# Side-chain replacements in a nanobody against a Halodesulfurarchaeum HTH domain-containing protein

The target is an HTH domain-containing protein from Halodesulfurarchaeum, or possibly one domain of it.

Target sequence: MAQTIKEMVYSTVSPEEVFESFYGLNHRERQTYEEILAAEEPLSVETIAERMDCSLSTAYRYVDALETHNLVHETGLYDGEYLKSGYTATEPAVIAEHMFDYVDFKYQKCERNIEAIANRNEEPGDCEETEWDRPGTFLSH

Starting nanobody, numbered sequentially along the chain: DVQLQASGGGSVQAGGSLRLSCVASQNLYNAYSAGWYRQVPGSQRERVALIFKDSTYYAGSVEGRFTISRDNAKNSIYLQMNNLKPEDSAVYYCRALKNDVYWGQGTQVTVSS

This is the structural model for those sequences.
């Protein structure tokens, strides 16, 4: 029930910033995902380069970055009678489920670390010998 | 598409153990996450344990008692459930999150006191 400072900070971040930060993407890589998502058909890297107004090699870099995080994936694309590589985007709803899973994981981990801090001195036990102001706790039992 | 087949449920006394298995029709190494949920009738499914690429998640209620693992060669994920309690009784579902959300069929776990 307690809110963390990080929770309060993240409540002011835009959806675009959350997407970029979560996957470690720059602005152009996010825009590339959006172009692929908006397309009615799989996009070739050549078409991506045209839409992003960048070189073919740059478009390959953007696609590689997105593919590393499963944000896009390769599929077949007919260009006339020939099959070639095209890319389609993972649906935003699937991406959101991933983000929720991960946020819950991080929140739980944060809580455990905070509890560990609170319990640092929880068991004076049979460890009683020490040079601190709590004699009797040191290298015992 | 990915198909998931869960198995290994059954009845056991409190304090006992069970091992659940989930076999996927495809390799899960590229999935965002894979793991187990459970549901008691009348309630929403809850996360039990997930494997991310380099991390694991456990619900607080099962931490220390359940262990999730993956065998990529067999396209399988497992849930070892130790020290079972009556409140662990539920239908357990495996789920993979990849290019879509894929669910297996449930397997019933019943823990009697």
């Amino acid at each position: 029930m307690a809110q963390t400072i990080k929770e309060m900070v993240y409540s002011t971040v835009s959806p675009e910033e959350v997407f970029e930060s979560f996957y470690g993407l720059n602005h152009r890589e996010r825009q590339t995902y959006e172009e692929i998502l908006a397309a009615e058909e799989p996009l070739s890297v050549e078409t991506i380069a045209e839409r992003m107004d960048c070189s073919l090699s740059t478009a390959y870099r953007y696609v590689d970055a997105l593919e590393t995080h499963n944000l896009v994936h390769e599929t077949g694309l007919y260009d006339g009678e020939y099959l070639k590589s095209g890319y389609t985007a993972t649906e935003p709803a699937v991406i959101a489920e991933h983000m929720f899973d991960y946020v819950d994981f991080k929140y739980q981990k944060c809580e455990r670390n905070i509890e560990a801090i609170a319990n640092r001195n929880e068991e004076p036990g049979d460890c009683e010998e020490t040079e601190w102001d709590r004699p009797g706790t040191f290298l015992s039992h | 598409d990915v198909q998931l087949q869960a198995s290994g449920g059954g009845s056991v006394q409190a304090g006992g153990s069970l091992r659940l298995s989930c076999v996927a029709s495809q390799n899960l190494y590229n999935a965002y996450s894979a793991g187990w949920y459970r549901q008691v009738p009348g309630s929403q499914r809850e996360r039990v344990a997930l494997i991310f690429k380099d991390s694991t998640y456990y619900a607080g209620s099962v931490e220390g008692r359940f262990t999730i693992s993956r065998d990529n060669a067999k396209n399988s994920i497992y849930l070892q459930m130790n020290n079972l309690k009556p409140e662990d009784s539920a239908v357990y579902y495996c789920r993979a999150l990849k290019n879509d959300v894929y669910w297996g069929q449930g397997t019933q776990v019943t823990v009697s006191s």

All structures and outcomes here are computed predictions, not measurements.

## CDR1 and CDR2

The first mutant carries A34L in CDR1, where the binder's Ala34 has no stable contact with the target. The predicted consequence is preserved binding. Leu34 makes no stable contact either, which probably explains why the added bulk matters little. The starting design remains the running best.

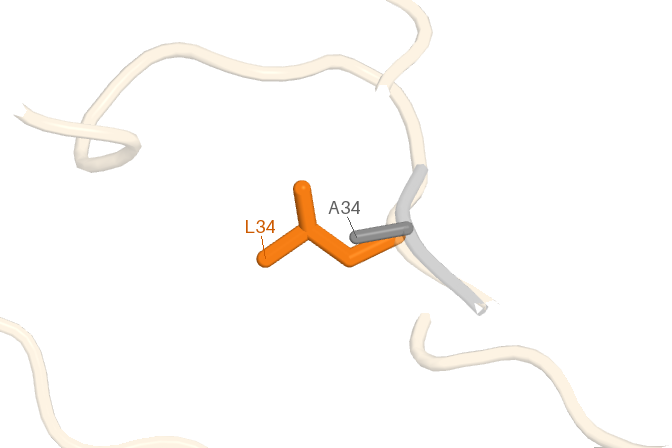
A34L, with the old side chain gray and the new one orange; target residues, blue in close-ups, are too distant to appear here. Only one of the repeated predictions is pictured each time, with dashes for its possible hydrogen bonds; the description keeps to bonds found in a majority of the models.

S33R replaces the binder's Ser33, which hydrogen-bonds to target Asp101. The binder with S33R is predicted to underperform the running best. No reliable bound arrangement emerges, so its contacts are unknown. Arginine could in principle pair with aspartate, but it may be too long for this site. Ser33 stays.

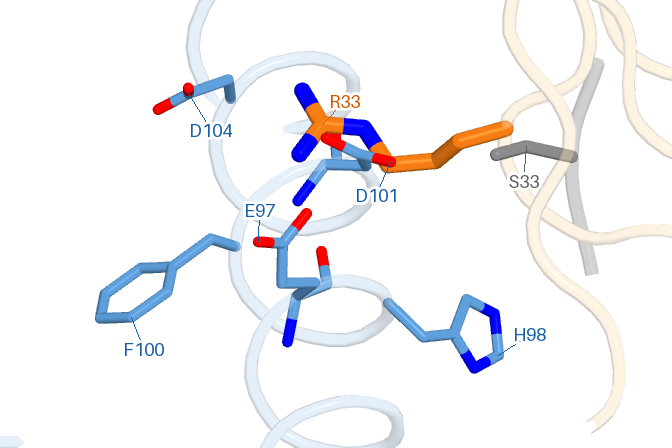
S33R overlaid on the earlier design's pose, with target Glu97, His98, Phe100, Asp101 and Asp104.

In CDR2, T56S removes a methyl group from the binder's Thr56, which only grazes target Phe105. Computed binding to the target is essentially unaltered. Ser56 has no persistent target contact, suggesting that the light touch contributes little, and the replacement is not kept.

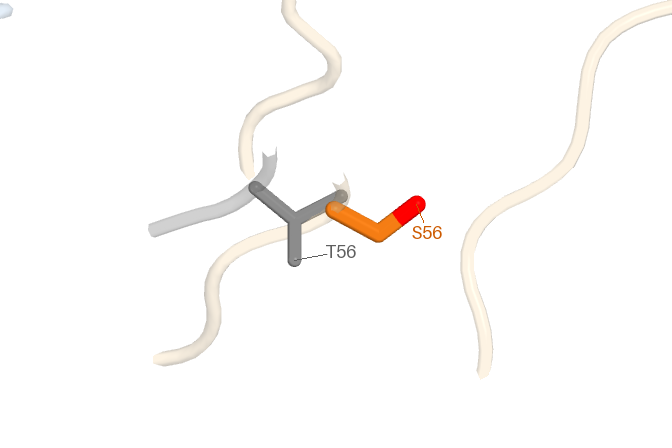
T56S, with no target residue near enough to be drawn.

F52W enlarges the binder's Phe52, which rests against target Asp101, Tyr102 and Phe105. With this replacement, predicted binding gets better. Trp52 lies against target Tyr102, while binder Leu97 loses contact with target Val94. The larger ring may suit this aromatic patch, but the contacts alone do not explain the gain. F52W is carried forward.

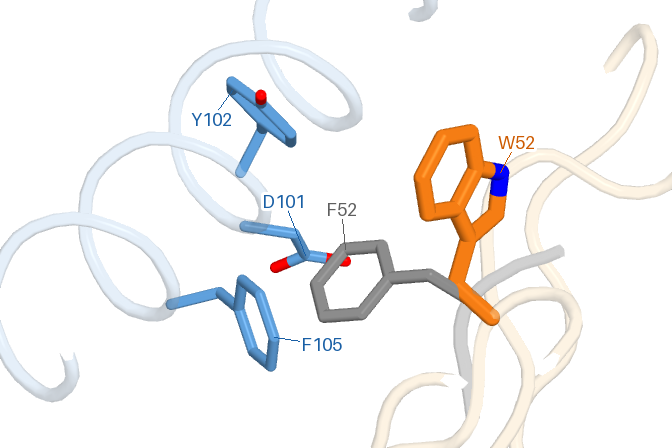
F52W beside target Asp101, Tyr102 and Phe105.

Y32N changes the binder's Tyr32 in CDR1, which lies against target Tyr23, His69, Asn70 and His98 and hydrogen-bonds to the His69 backbone. This mutant is predicted to bind more strongly than the running best. Asn32 keeps the backbone bond and the His98 packing and adds hydrogen bonds to target Asn70 and His98, while binder Lys98 comes to rest on Asn70. A short amide seems to match these polar partners better than a ring does. Y32N joins the running best.

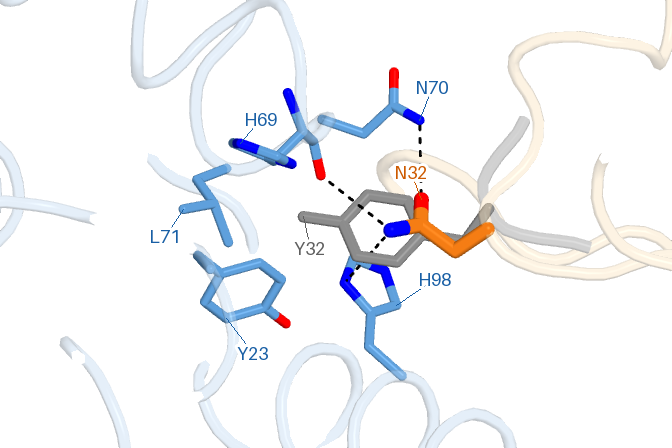
Y32N among target Tyr23, His69, Asn70, Leu71 and His98.

L50E puts an acid in place of the binder's Leu50, a CDR2 residue that sits against target Asp101 and Phe105. The predicted consequence is greatly weakened binding. The mutant cannot be placed on the target with confidence. A plausible cause is the exchange of a nonpolar contact for a negative charge beside Asp101. Leu50 is retained.

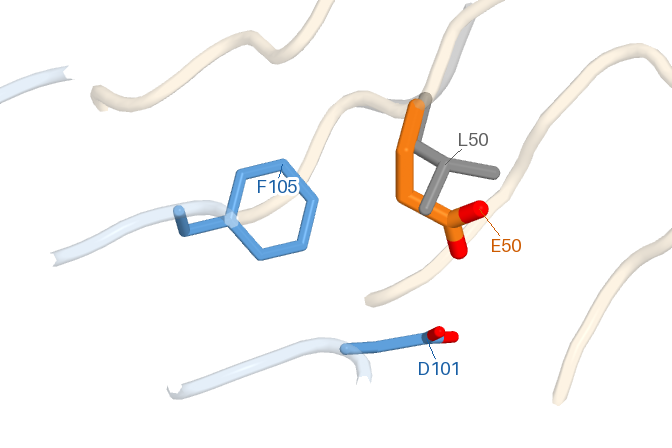
L50E overlaid on the earlier design's pose, with target Asp101 and Phe105.

N30Y alters the binder's Asn30 in CDR1, whose backbone hydrogen-bonds to target Asn70. The binder with N30Y roughly matches the running best in predicted binding. Tyr30 makes the same bond, and because that bond uses the main chain, the side chain probably matters little. Asn30 stays.

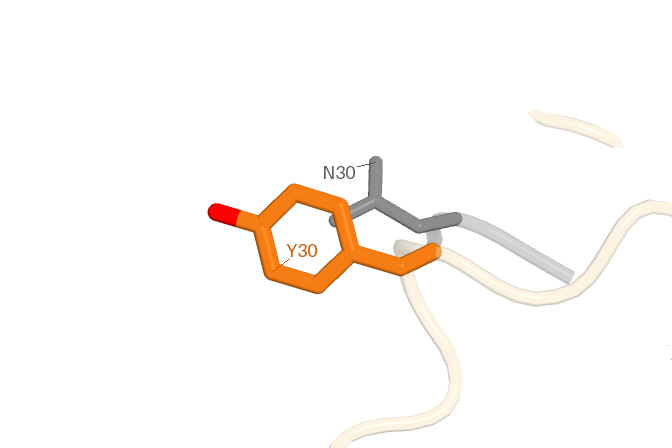
N30Y, with no target residue close enough to be shown.

S55D adds a negative charge in CDR2, where the binder's Ser55 touches target Phe105. Computed binding to the target is tighter. Asp55 keeps that contact and forms salt bridges with target Lys106 and Lys109. Charge pairing with this basic stretch of helix is the likely reason. The running best now carries F52W, Y32N and S55D.

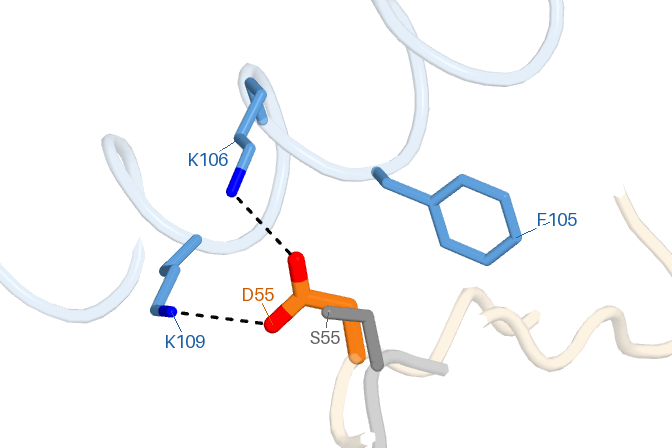
S55D with target Phe105, Lys106 and Lys109.

T56I replaces the binder's Thr56, which now brushes target Phe105, Gln108 and Arg112. For this mutant, predicted binding gets worse. Ile56 only skims Phe105, and binder Tyr57 loses its packing against target Asp104. Since serine is tolerated here, the position may prefer a small polar side chain to a larger hydrophobic one. Thr56 is retained.

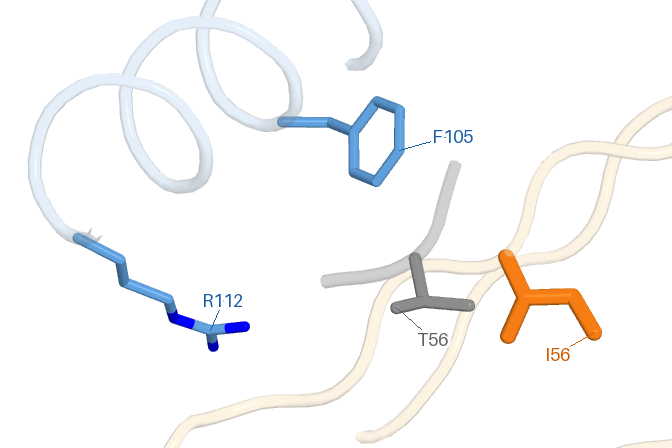
T56I near target Phe105 and Arg112.

N32Q lengthens the binder's Asn32, which hydrogen-bonds to target Asn70, His98 and the His69 backbone and also leans on His98. The mutant is expected to bind less strongly than the running best. Gln32 keeps the backbone bond and the packing but loses the hydrogen bonds to Asn70 and His98. The extra methylene probably carries the amide out of register with those partners, and Asn32 stays.

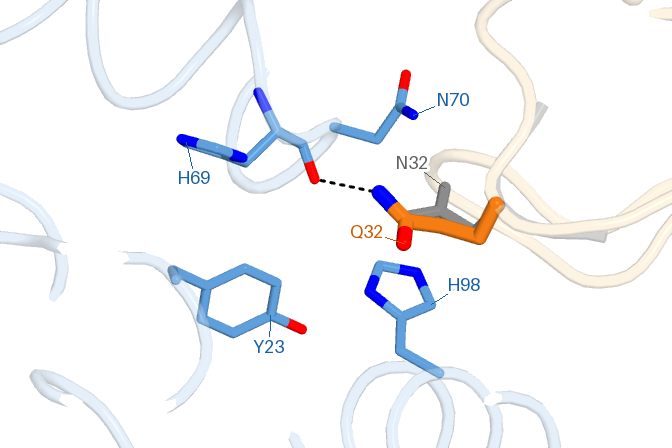
N32Q with target Tyr23, His69, Asn70 and His98.

L50E is next made in the design that includes Asp55, where the binder's Leu50 still contacts target Asp101 and Phe105. The modelled consequence is much weaker binding. Glu50 finds no lasting partner, and binder Ser33 loses its hydrogen bond to Asp101 and its packing against Asp101 and Phe105. New hydrogen bonds, from binder Tyr57 to target Gln108 and from the binder's Tyr58 backbone to target Arg112, do not compensate. An acid appears to help near the target's lysines but to be repelled near Asp101. Leu50 stays.

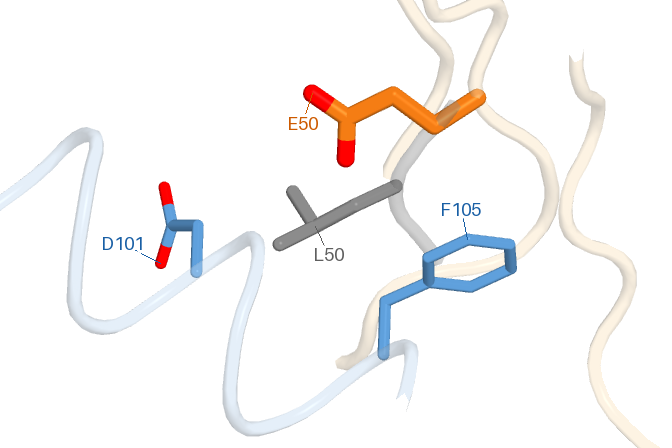
L50E beside target Asp101 and Phe105.

## CDR3 and the target helix

R95H replaces the binder's Arg95, which forms salt bridges with target Glu97 and Asp101. The binder with R95H is predicted to underperform the running best. His95 scarcely reaches Glu97, and binder Ser33 loses its contacts with target Asp101 and Phe105, although binder Asn32 and Val101 gain packing against target Asn70 and Val94, respectively. Histidine is shorter and mostly neutral, so it probably cannot serve this acidic patch. Arg95 is kept.

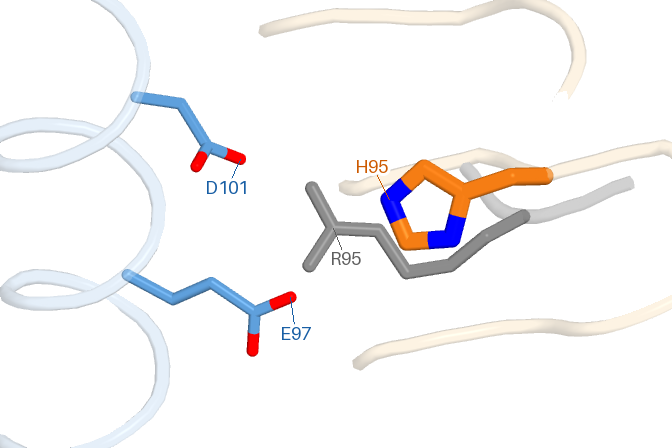
R95H with target Glu97 and Asp101.

L97P introduces proline at the binder's Leu97, which lies against target Glu97 and His98. Computed binding is far weaker. No trustworthy complex is obtained, so contacts cannot explain the result. Proline restricts the backbone and offers less nonpolar reach, and it may distort CDR3. The replacement is dropped.

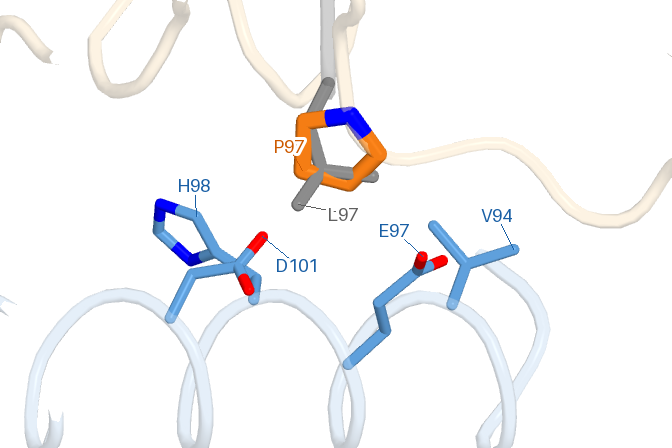
L97P with target Val94, Glu97, His98 and Asp101.

## CDR2 at the helix and CDR1 near target Asn70

Y57S removes the ring of the binder's Tyr57, which covers target Asp104, Phe105 and Gln108. Here, predicted binding stays about where it was. Ser57 hydrogen-bonds to Asp104 and Gln108 and still touches Phe105. Binder Asn32 and Val101 gain packing against target Asn70 and Val94, respectively, while binder Asn32, Ser33 and Lys98 lose their respective contacts with the target's His69 backbone, Phe105 and Asn70. Gains and losses seem to cancel, and Tyr57 remains.

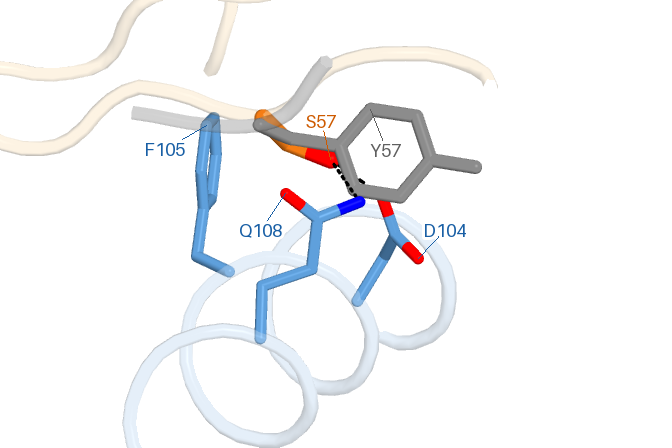
Y57S with target Asp104, Phe105 and Gln108.

N32I places a branched hydrocarbon at the binder's Asn32, the hydrogen-bond partner of target His69, Asn70 and His98. The mutant is predicted to bind much less strongly than the running best. Ile32 touches Asn70 and His98 without hydrogen bonding, and neighbouring binder Ser33 disengages from target Asp101 and Phe105. Packing alone appears insufficient at this polar site, so Asn32 stays.

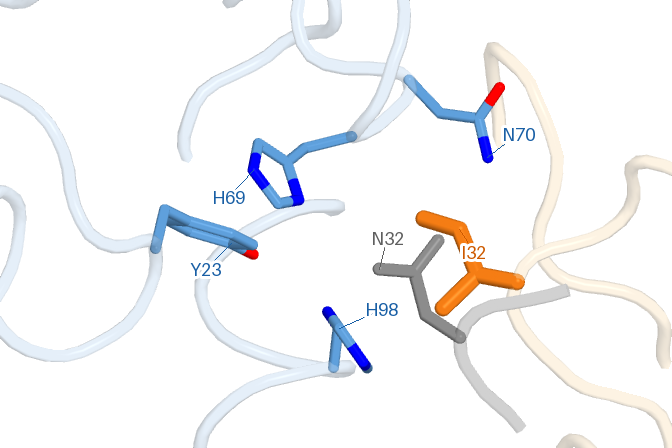
N32I among target Tyr23, His69, Asn70 and His98.

N32Y restores the starting tyrosine in place of the binder's Asn32, with its bonds to target His69, Asn70 and His98. The predicted consequence is weakened binding. Tyr32 lies against the same residues but hydrogen-bonds only to the backbone of His69 and Asn70, and binder Ser33 loses its packing against target Asp101 and Phe105. This supports the inference that asparagine's bonds to the Asn70 and His98 side chains matter. Asn32 is retained.

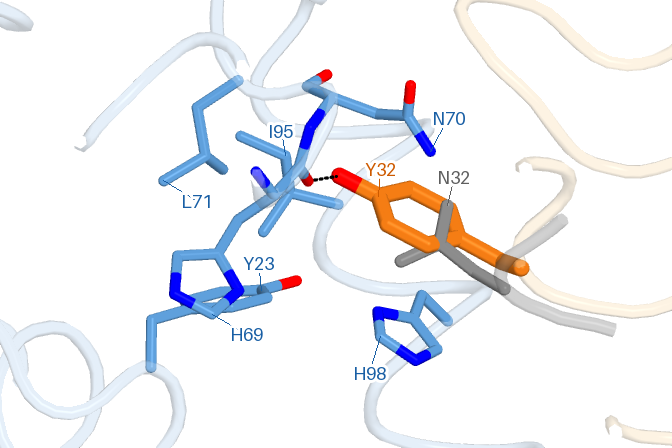
N32Y with target Tyr23, His69, Asn70, Leu71, Ile95 and His98.

N30Y is repeated on the current running best, where the backbone of binder Asn30 still bonds to target Asn70. The binder with N30Y is expected to roughly match the running best. Tyr30 preserves that bond, again suggesting little role for the side chain, and it is not adopted.

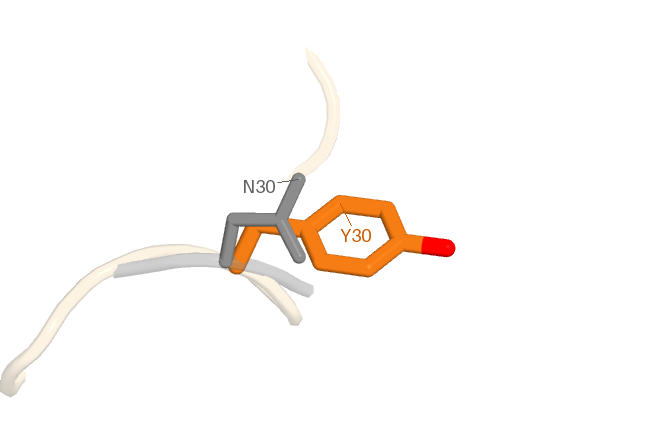
N30Y, with no target residue within drawing distance.

I51Y enlarges the binder's Ile51 in CDR2, which makes only a glancing contact with target Phe105. Computed binding is weaker. Tyr51 has no stable target contact, and the binder shifts on the target. Binder Asn32, Arg47 and Leu97 gain packing against target Asn70, Asp101 and Val94, respectively. However, binder Ser33 no longer packs against target Asp101 and Phe105, nor binder Tyr57 against target Asp104. The bulky ring may act indirectly by changing how the binder sits. Ile51 stays.

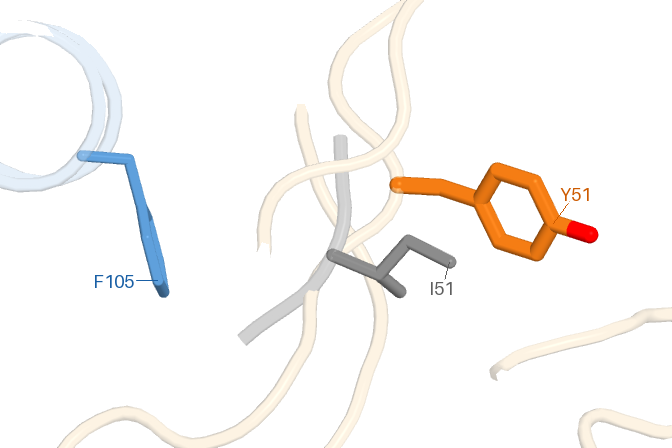
I51Y near target Phe105.

## The whole interface

The best design overall combines Y32N, F52W and S55D. It is predicted to bind far better than the starting nanobody, although confidence in its modelled interface is only moderate.

Final sequence: DVQLQASGGGSVQAGGSLRLSCVASQNLYNANSAGWYRQVPGSQRERVALIWKDDTYYAGSVEGRFTISRDNAKNSIYLQMNNLKPEDSAVYYCRALKNDVYWGQGTQVTVSS

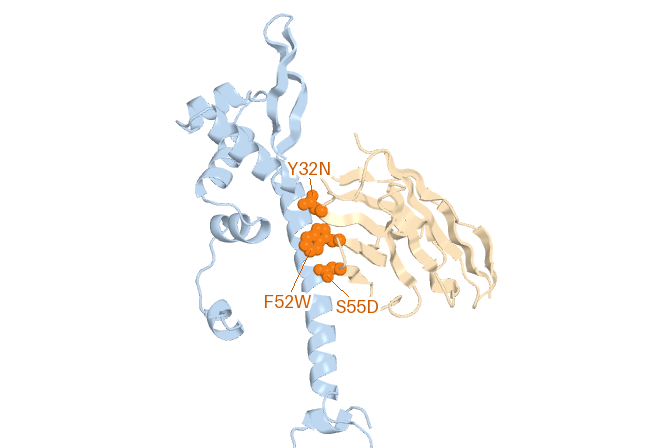
The final complex, with the target pale blue, the binder pale orange and the side chains that differ from the start as orange spheres.

The predictions favor a binder that follows the changing chemistry of the target helix from Glu97 to Lys109. The acidic part takes positive side chains: binder Arg95 pairs with target Glu97 and Asp101, and the untested framework Arg47 with Asp101 and Asp104. The basic part, Lys106 and Lys109, takes an aspartate at binder position 55. Between them, binder Leu50 and Trp52 supply nonpolar and aromatic surface around target Tyr102 and Phe105, while binder Leu97 covers target Glu97 and His98.

In CDR1, the predictions favor short hydrogen-bonding side chains, with Asn32 facing target His69, Asn70 and His98 and Ser33 facing target Asp101. Binder positions 30, 34 and 57 tolerate the replacements tried, as does position 56 for serine. The predictions argue most strongly against glutamate at binder position 50, proline at 97 and isoleucine at 32. They also disfavor trading Arg95 for histidine and introducing the larger side chains tried at 32, 33, 51 and 56.